The starting design is a nanobody against TsaB, a tRNA threonylcarbamoyladenosine biosynthesis protein from Halothiobacillus. It meets the target with all three CDRs and part of its framework.

Target sequence: MNILFIDSATEACTAAIWTDGTVLSTFELAPRAHTHRLLPMAEELLSEAGIDYNQLDLIAYGRGPGSFTGVRIATACAQGMALGLDIPVLGISSLATLAQALREQALQAGGGIIHAALDARMGEIYYGRFLVDKARGVTPLGEERVISPELILSEFAIHSENTESQFATGSGFARYPALISANSWRNTSPDAFPDARFAIELAAATPESQWQDPAEAAPIYLRDNVAQVKGAAPVTG

Starting design: QVQLVESGGGLVQAGGSLRLSCAASGFAVSSYDMAWYRQAPGKEREWVAAIYRVGGRTKYADSVKGRFTISRDNAKNTVYLQMNSLKPEDTAVYYCYVEGFVDYWGQGTQVTVSA

The predicted pose of the binder on its target:
Amino acid sequence: MNILFIDSATEACTAAIWTDGTVLSTFELAPRAHTHRLLPMAEELLSEAGIDYNQLDLIAYGRGPGSFTGVRIATACAQGMALGLDIPVLGISSLATLAQALREQALQAGGGIIHAALDARMGEIYYGRFLVDKARGVTPLGEERVISPELILSEFAIHSENTESQFATGSGFARYPALISANSWRNTSPDAFPDARFAIELAAATPESQWQDPAEAAPIYLRDNVAQVKGAAPVTG
Amino acid sequence: QVQLVESGGGLVQAGGSLRLSCAASGFAVSSYDMAWYRQAPGKEREWVAAIYRVGGRTKYADSVKGRFTISRDNAKNTVYLQMNSLKPEDTAVYYCYVEGFVDYWGQGTQVTVSA
Repeated sequence: MNILFIDSATEACTAAIWTDGTVLSTFELAPRAHTHRLLPMAEELLSEAGIDYNQLDLIAYGRGPGSFTGVRIATACAQGMALGLDIPVLGISSLATLAQALREQALQAGGGIIHAALDARMGEIYYGRFLVDKARGVTPLGEERVISPELILSEFAIHSENTESQFATGSGFARYPALISANSWRNTSPDAFPDARFAIELAAATPESQWQDPAEAAPIYLRDNVAQVKGAAPVTG
Repeated sequence: QVQLVESGGGLVQAGGSLRLSCAASGFAVSSYDMAWYRQAPGKEREWVAAIYRVGGRTKYADSVKGRFTISRDNAKNTVYLQMNSLKPEDTAVYYCYVEGFVDYWGQGTQVTVSA
């Protein structure tokens, strides 16, 4: 099974190849270069892996949440490649990818809850919670949301009796340090960005029954729902 | 190609008003979430106001609610910040921001509010 993953949803431009359990990946912090770097990265990885495009079984992509143009670039590239190759696509959450990076630490702690947050700009974060899965993955605990950090702080107070280990990851925690100080964390990674080396594990762990027709490839825009206005209930895509 | 040009800053006495403009090129202001940020001397850049592409919704930081109004004029491809009842703590460089072009900002315009 040969899988290509590409992502430009955040400040990171990143790609990975999965070939029969072996992973090759690249990661660059390259603001304003995403448009021009994503496909060359993929081509470099294919060359390094010794794989032609027509040997790929799946094109996975970072579907967001993230920057508006960044998620569109990754989605459009994945859709174009998959249509040209007549193979399926799979969208991978930016928040799930952040959480996947802490999966091994959480397993070593006996399980726990991983809180992923991205700086959504404009006084908000993209936020989600995840449980670890022994089968190479993380499982969402509730919906992904675009929300103010103040409302998330309120939720931490409600969960004060939680005895499970808790982990924090992503730029939302770096931007709003009160989120770090307001809870008891087993570990934190506020400088982390979604990295293809973890996203490809999620793609490889996803059953083929969940792979999609390339025509259905779409990013997630959490801010597009009118229910998100002024702290309205979050939605998922 | 993307360019944001702020203008309308200056010196004003406390209680006064200013209107900032952000002329955009390379994209349509109606197609993106737009915002104003500010940076006071010795402080981190902070978000002030946003206008969302869906529904034209607006949102404000607590420190400016009721005093500042963000708006846009799609025909002029321009975003505005109307600042009323200005206070000395509003003194900052004000930056226009477009969400969707990673870390892309205007050059800023200085607002100075004298006591």

Numbering is sequential along each chain. Binder D33, A35, W47, A50 and Y52 surround target M122, CDR2 reaches target R223 and D224, and CDR3 lies against target F68, T69 and R121. All structures and effects come from computed predictions, not measurements.

## Trial 1

The binder changes are R to F at position 53, E to Y at 99 and G to L at 100. The original residues bond to target D224, F68 and T69, respectively. With these adopted, the binder is predicted to bind about as before, so the start remains the current lead. Binder F53 trades a salt bridge for packing on target Y221, and such exchanges may cancel out.

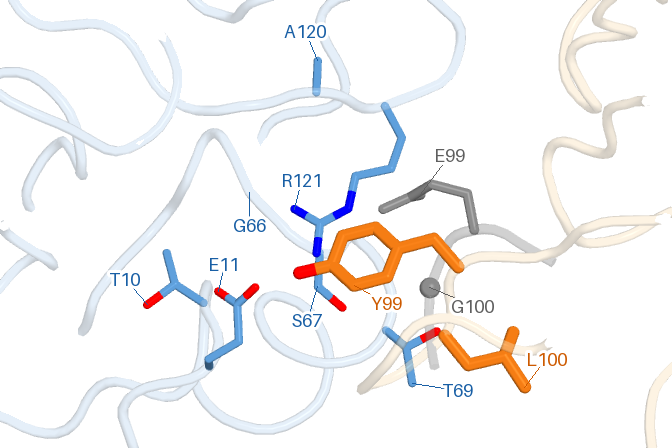
Changes to Y99 and L100 near target S67, T69 and R121, with old side chains gray, new ones orange and target residues blue. Here and below, any dashes link polar atoms that lie close in one sampled model; the text follows the consensus of the predictions, so the two can differ.

## Trial 2

Next come R to K at position 57, Y to S at 97 and Y to I at 104, replacing contacts with target R223, R121 and R32. The predicted effect on binding is detrimental. None of the replacements keeps a steady contact, which probably explains the loss.

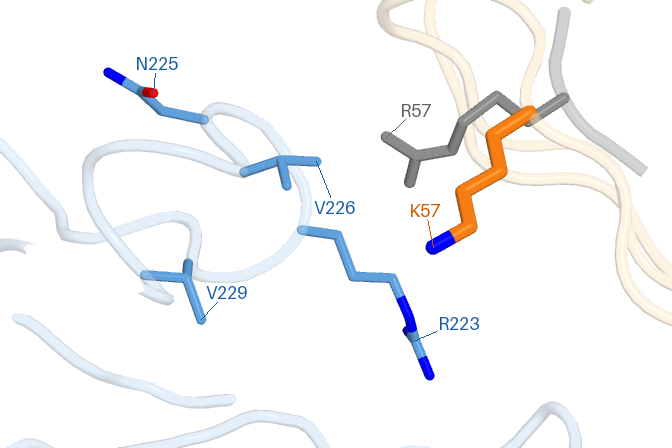
The change to K57 near target R223 and V226.

## Trial 3

This trial makes S to Y at position 31, G to S at 100 and D to W at 103. The serine grazes target F68, the glycine bonds to T69 and the aspartate pairs with R121. Following these changes, modelled binding is greatly reduced. No reliable pose emerges, though losing the salt bridge may contribute.

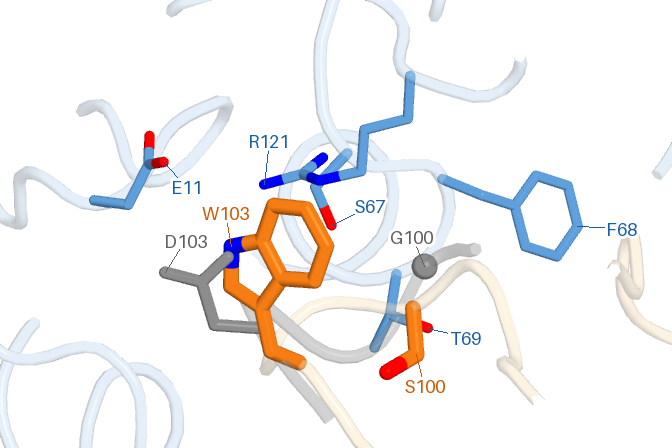
Changes to W103 and S100 near target T69 and R121.

## Trial 4

Y to V at position 97 and G to R at 100 replace residues touching target R121 and T69. The resulting binder is expected to bind far more loosely. Its placement is too uncertain for contacts to explain why.

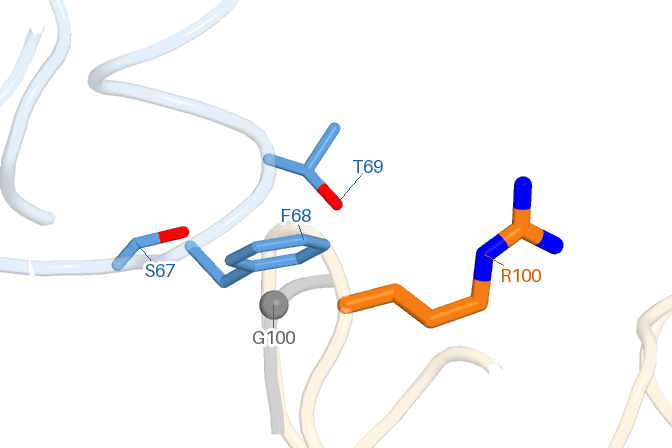
The change to R100 near target S67, F68 and T69.

## Trial 5

A to K at position 50 and Y to V at 104 alter side chains resting against target M122 and R32. The computed effect is strongly detrimental. There is no dependable pose, but a long, charged lysine plausibly fits badly beside the methionine.

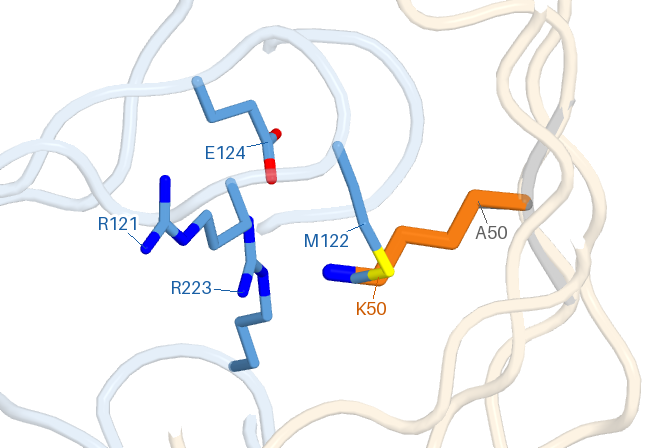
The change to K50, overlaid on the earlier pose near target M122.

## Trial 6

Here we have R to F at position 53, G to L at 100 and F to I at 101. The arginine contacts target F68 and D224, while the glycine bonds to T69 and the phenylalanine brushes it. Afterward, predicted binding is reduced. Binder I101 settles against target T69, but the pose shifts and bonds to target D224 and the F68 backbone disappear, perhaps outweighing that gain.

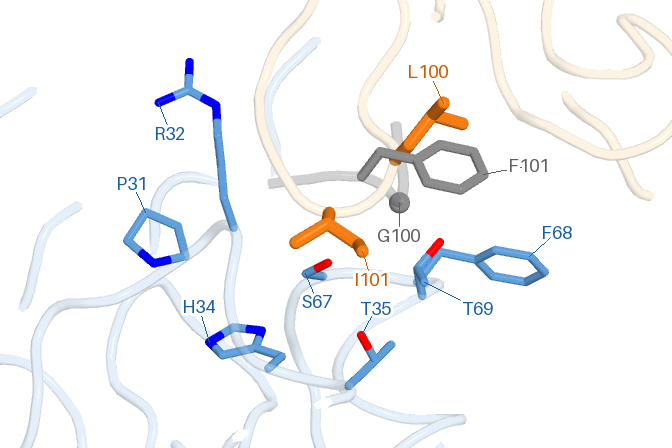
Changes to I101 and L100 near target H34, F68 and T69.

## Trial 7

Y to R at position 52, R to I at 53 and E to W at 99 replace residues bonded to target E124, D224 and F68. This variant is predicted to bind more loosely. Binder W99 spreads from target G66 to Y126 and binder R52 pairs with target E124, yet the pose moves and position 53 loses its salt bridge. The added bulk may displace the binder.

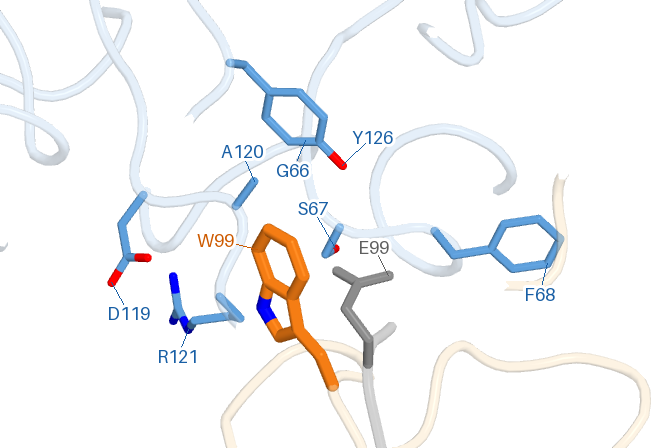
The change to W99 near target S67, R121 and Y126.

## Trial 8

The changes are S to Q at position 31, R to N at 57 and F to I at 101. The arginine bonds to the target R223 backbone, while the others skim target F68 and T69. The predicted effect is favorable, and this becomes the current lead. Binder I101 nestles among target P31, H34, T69 and I73, and binder D33 gains a salt bridge to target R223. A compact, branched hydrophobe seems to suit this patch, although it did not rescue trial 6 and cannot take sole credit.

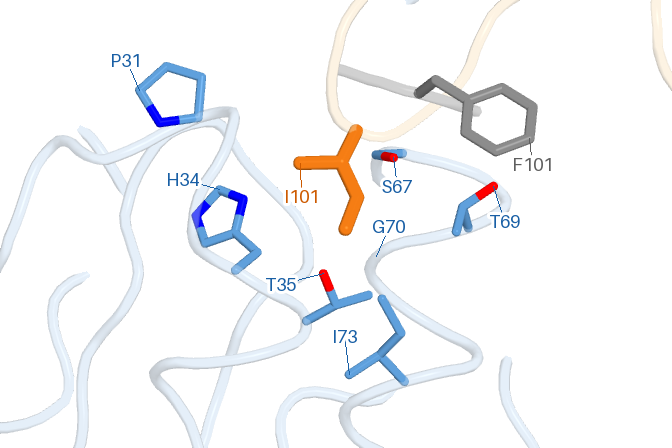
The change to I101 near target P31, H34, T69 and I73.

## Trial 9

R to L at position 53, V to A at 54 and E to R at 99 alter two contacts with target D224 and a glutamate that initially bonded to target F68. Following these changes, computed binding falls sharply. Without a trustworthy pose, the cause stays open.

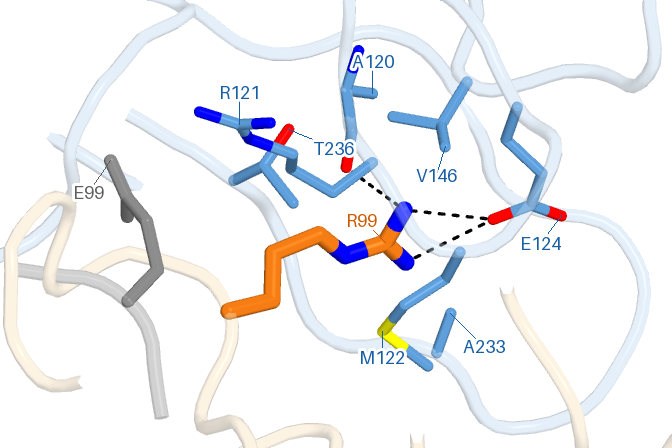
The change to R99 near target R121, M122 and E124.

## Trial 10

This trial combines Y to D at position 32, R to L at 53 and G to L at 100. The first two touch target F68, the arginine also pairs with D224, and the glycine bonds to S67. So changed, the binder is predicted to bind more tightly and becomes the current lead. In a shifted pose, binder D33, L53 and V54 gather around target Y221, while binder D32 and L100 contact target T69. Covering the tyrosine ring may repay the lost salt bridge.

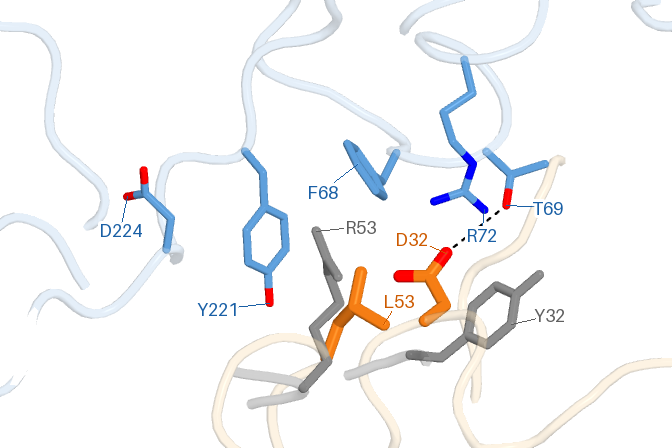
Changes to L53 and D32 near target F68, T69 and Y221.

## Trial 11

Y to W at position 52 replaces a partner of target E124 and R223, and E to F at 99 one of target S67 and R121. The modelled effect is about neutral, so the current lead stays. Binder W52 adds packing against target M122, perhaps offsetting the polar bonds both positions surrender.

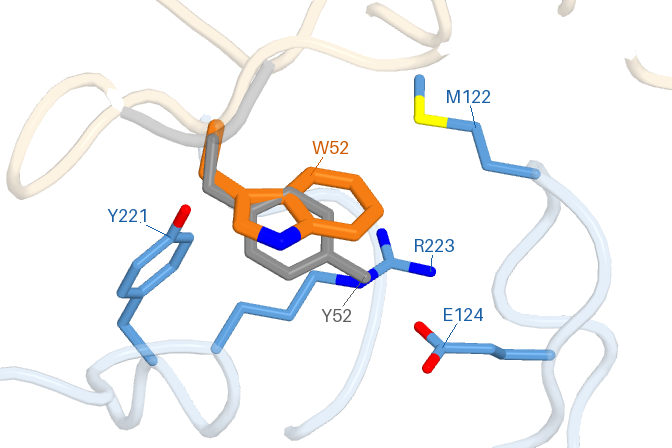
The change to W52 near target M122, E124 and R223.

## Trial 12

E to R at position 99 replaces a salt-bridge partner of target R121, and V to G at 102 a side chain against target P31 and R32. Following these changes, predicted binding is enhanced, and both enter the current lead. Binder R99 sits near the like-charged target R121, which hardly explains a gain. However, binder I101, D103 and Y104 now engage target R32, so glycine may let the loop settle closer.

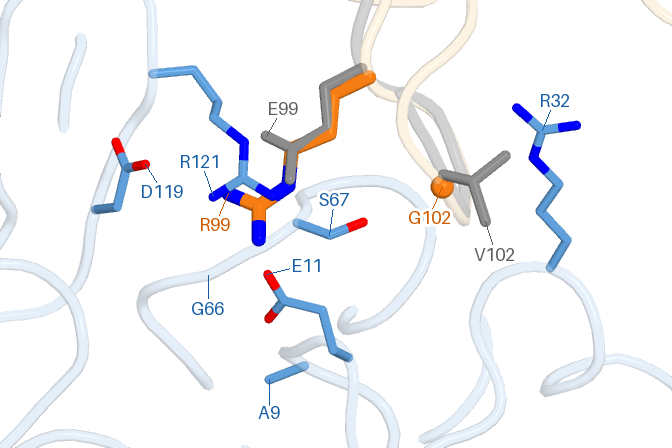
Changes to R99 and G102 near target R32, S67 and R121.

## Trial 13

Q to W at position 31, Y to R at 52 and Y to D at 97 alter residues contacting target R72, E124 and R121. This binder is expected to bind far more loosely. No convincing pose is found, though losing two interface aromatics could be costly.

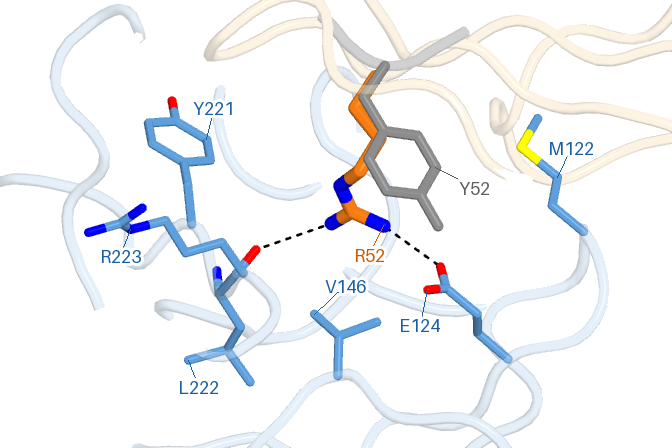
The change to R52 near target M122, E124 and R223.

## Trial 14

Next are A to F at position 35, I to S at 101 and Y to Q at 104, which touch target M122, the I73 patch and R32. The predicted effect is severely detrimental. The pose is unresolved, but crowding the methionine and removing hydrophobic packing are both plausible causes.

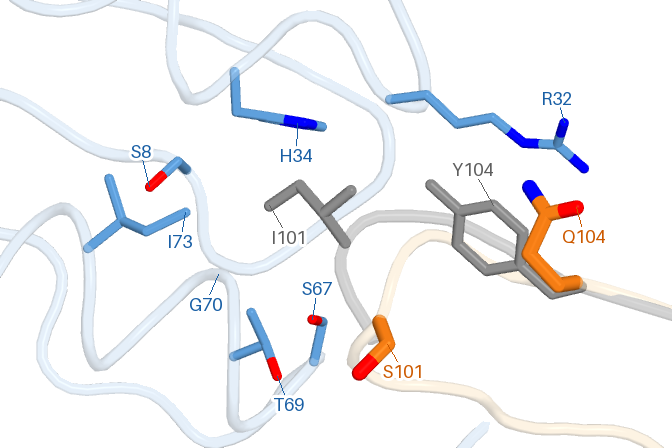
Changes to S101 and Q104, overlaid on the earlier pose near target R32 and I73.

## Trial 15

V to I at position 54, Y to L at 97 and G to S at 102 replace residues touching target Y221, R121 and, faintly, R32. Afterward, modelled binding is reduced. Binder S102 bonds to target R32, but binder I101 loses target R32 and T69, and the leucine scarcely reaches R121. Those losses probably dominate.

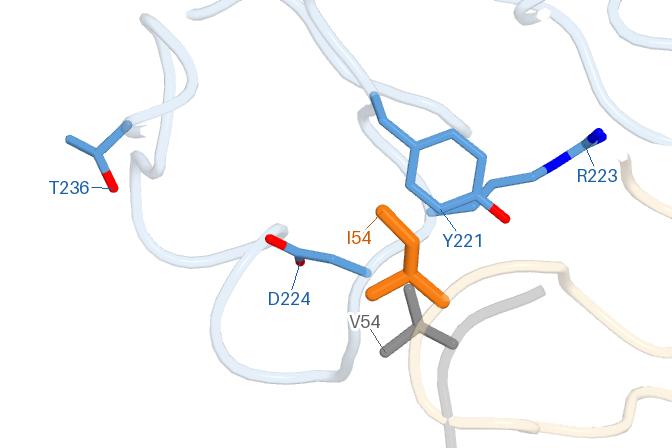
The change to I54 near target Y221 and D224.

## Trial 16

A to N at position 35 alters a contact with target M122, and R to K at 99 contacts with target S67 and R121. With both adopted, the binder is predicted to bind much more loosely. It cannot be placed reliably, though asparagine may be too large or polar beside the methionine.

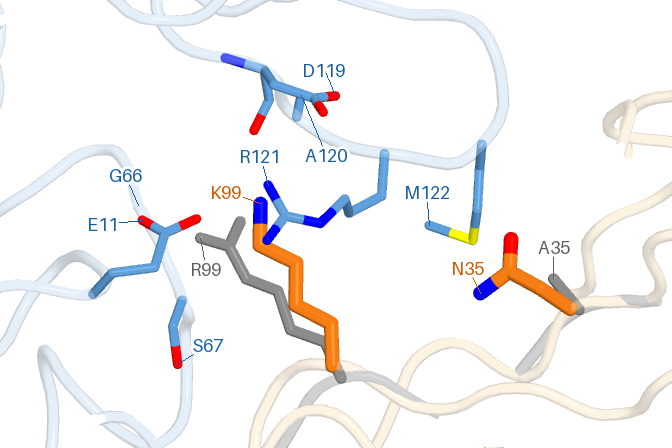
Changes to K99 and N35, overlaid on the earlier pose near target R121 and M122.

## Trial 17

D to W at position 33, Y to W at 97 and I to S at 101 replace a residue bonded to target Y221 and R223 and two resting on target R121 and the I73 patch. The computed effect is strongly detrimental. Both tryptophans find packing, but the aspartate's bonds vanish and binder S101 lets go of target T69 and I73. Bulk apparently cannot replace those specific interactions.

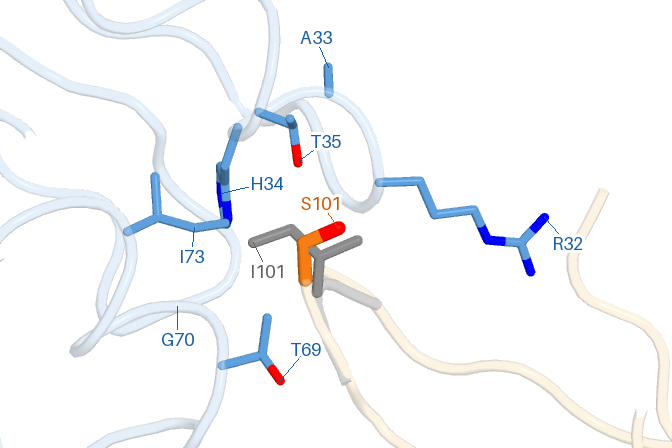
The change to S101 near target H34, T69 and I73.

## What this target wants

The best design comes from trial 12 and carries the changes of trials 8, 10 and 12. Its interface is modelled with confidence, and its predicted binding is far better than the start's.

Final design: QVQLVESGGGLVQAGGSLRLSCAASGFAVSQDDMAWYRQAPGKEREWVAAIYLVGGNTKYADSVKGRFTISRDNAKNTVYLQMNSLKPEDTAVYYCYVRLIGDYWGQGTQVTVSA

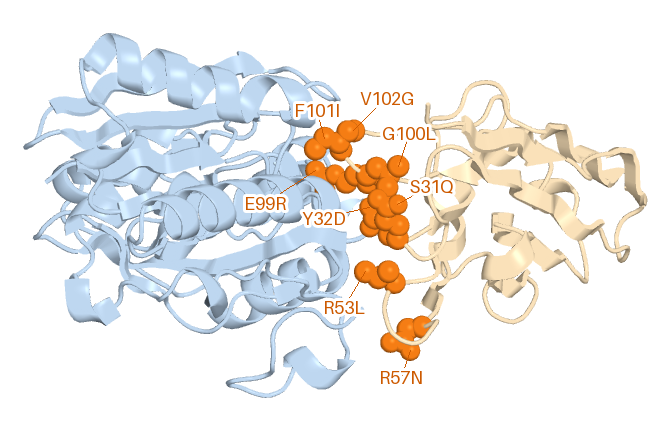
The final complex, with the target pale blue, the binder pale orange and side chains that differ from the start as orange spheres.

The predictions favor a snug pocket for target M122, with alanines at binder positions 35 and 50 and aromatics at 37, 47 and 52. They favor aliphatic side chains at 53 and 54 against target Y221, and isoleucine at 101 against target H34, T69 and I73, with glycine following it. Binder D33, K59 and D103 supply complementary charges for target R223, E124 and R121, while binder Y97 and Y104 lie against target R121 and R32.

The predictions argue against enlarging positions 35 or 50, putting serine at 101, or replacing the tyrosines at 97 and 104. Because every trial combines changes, each of these preferences remains an inference.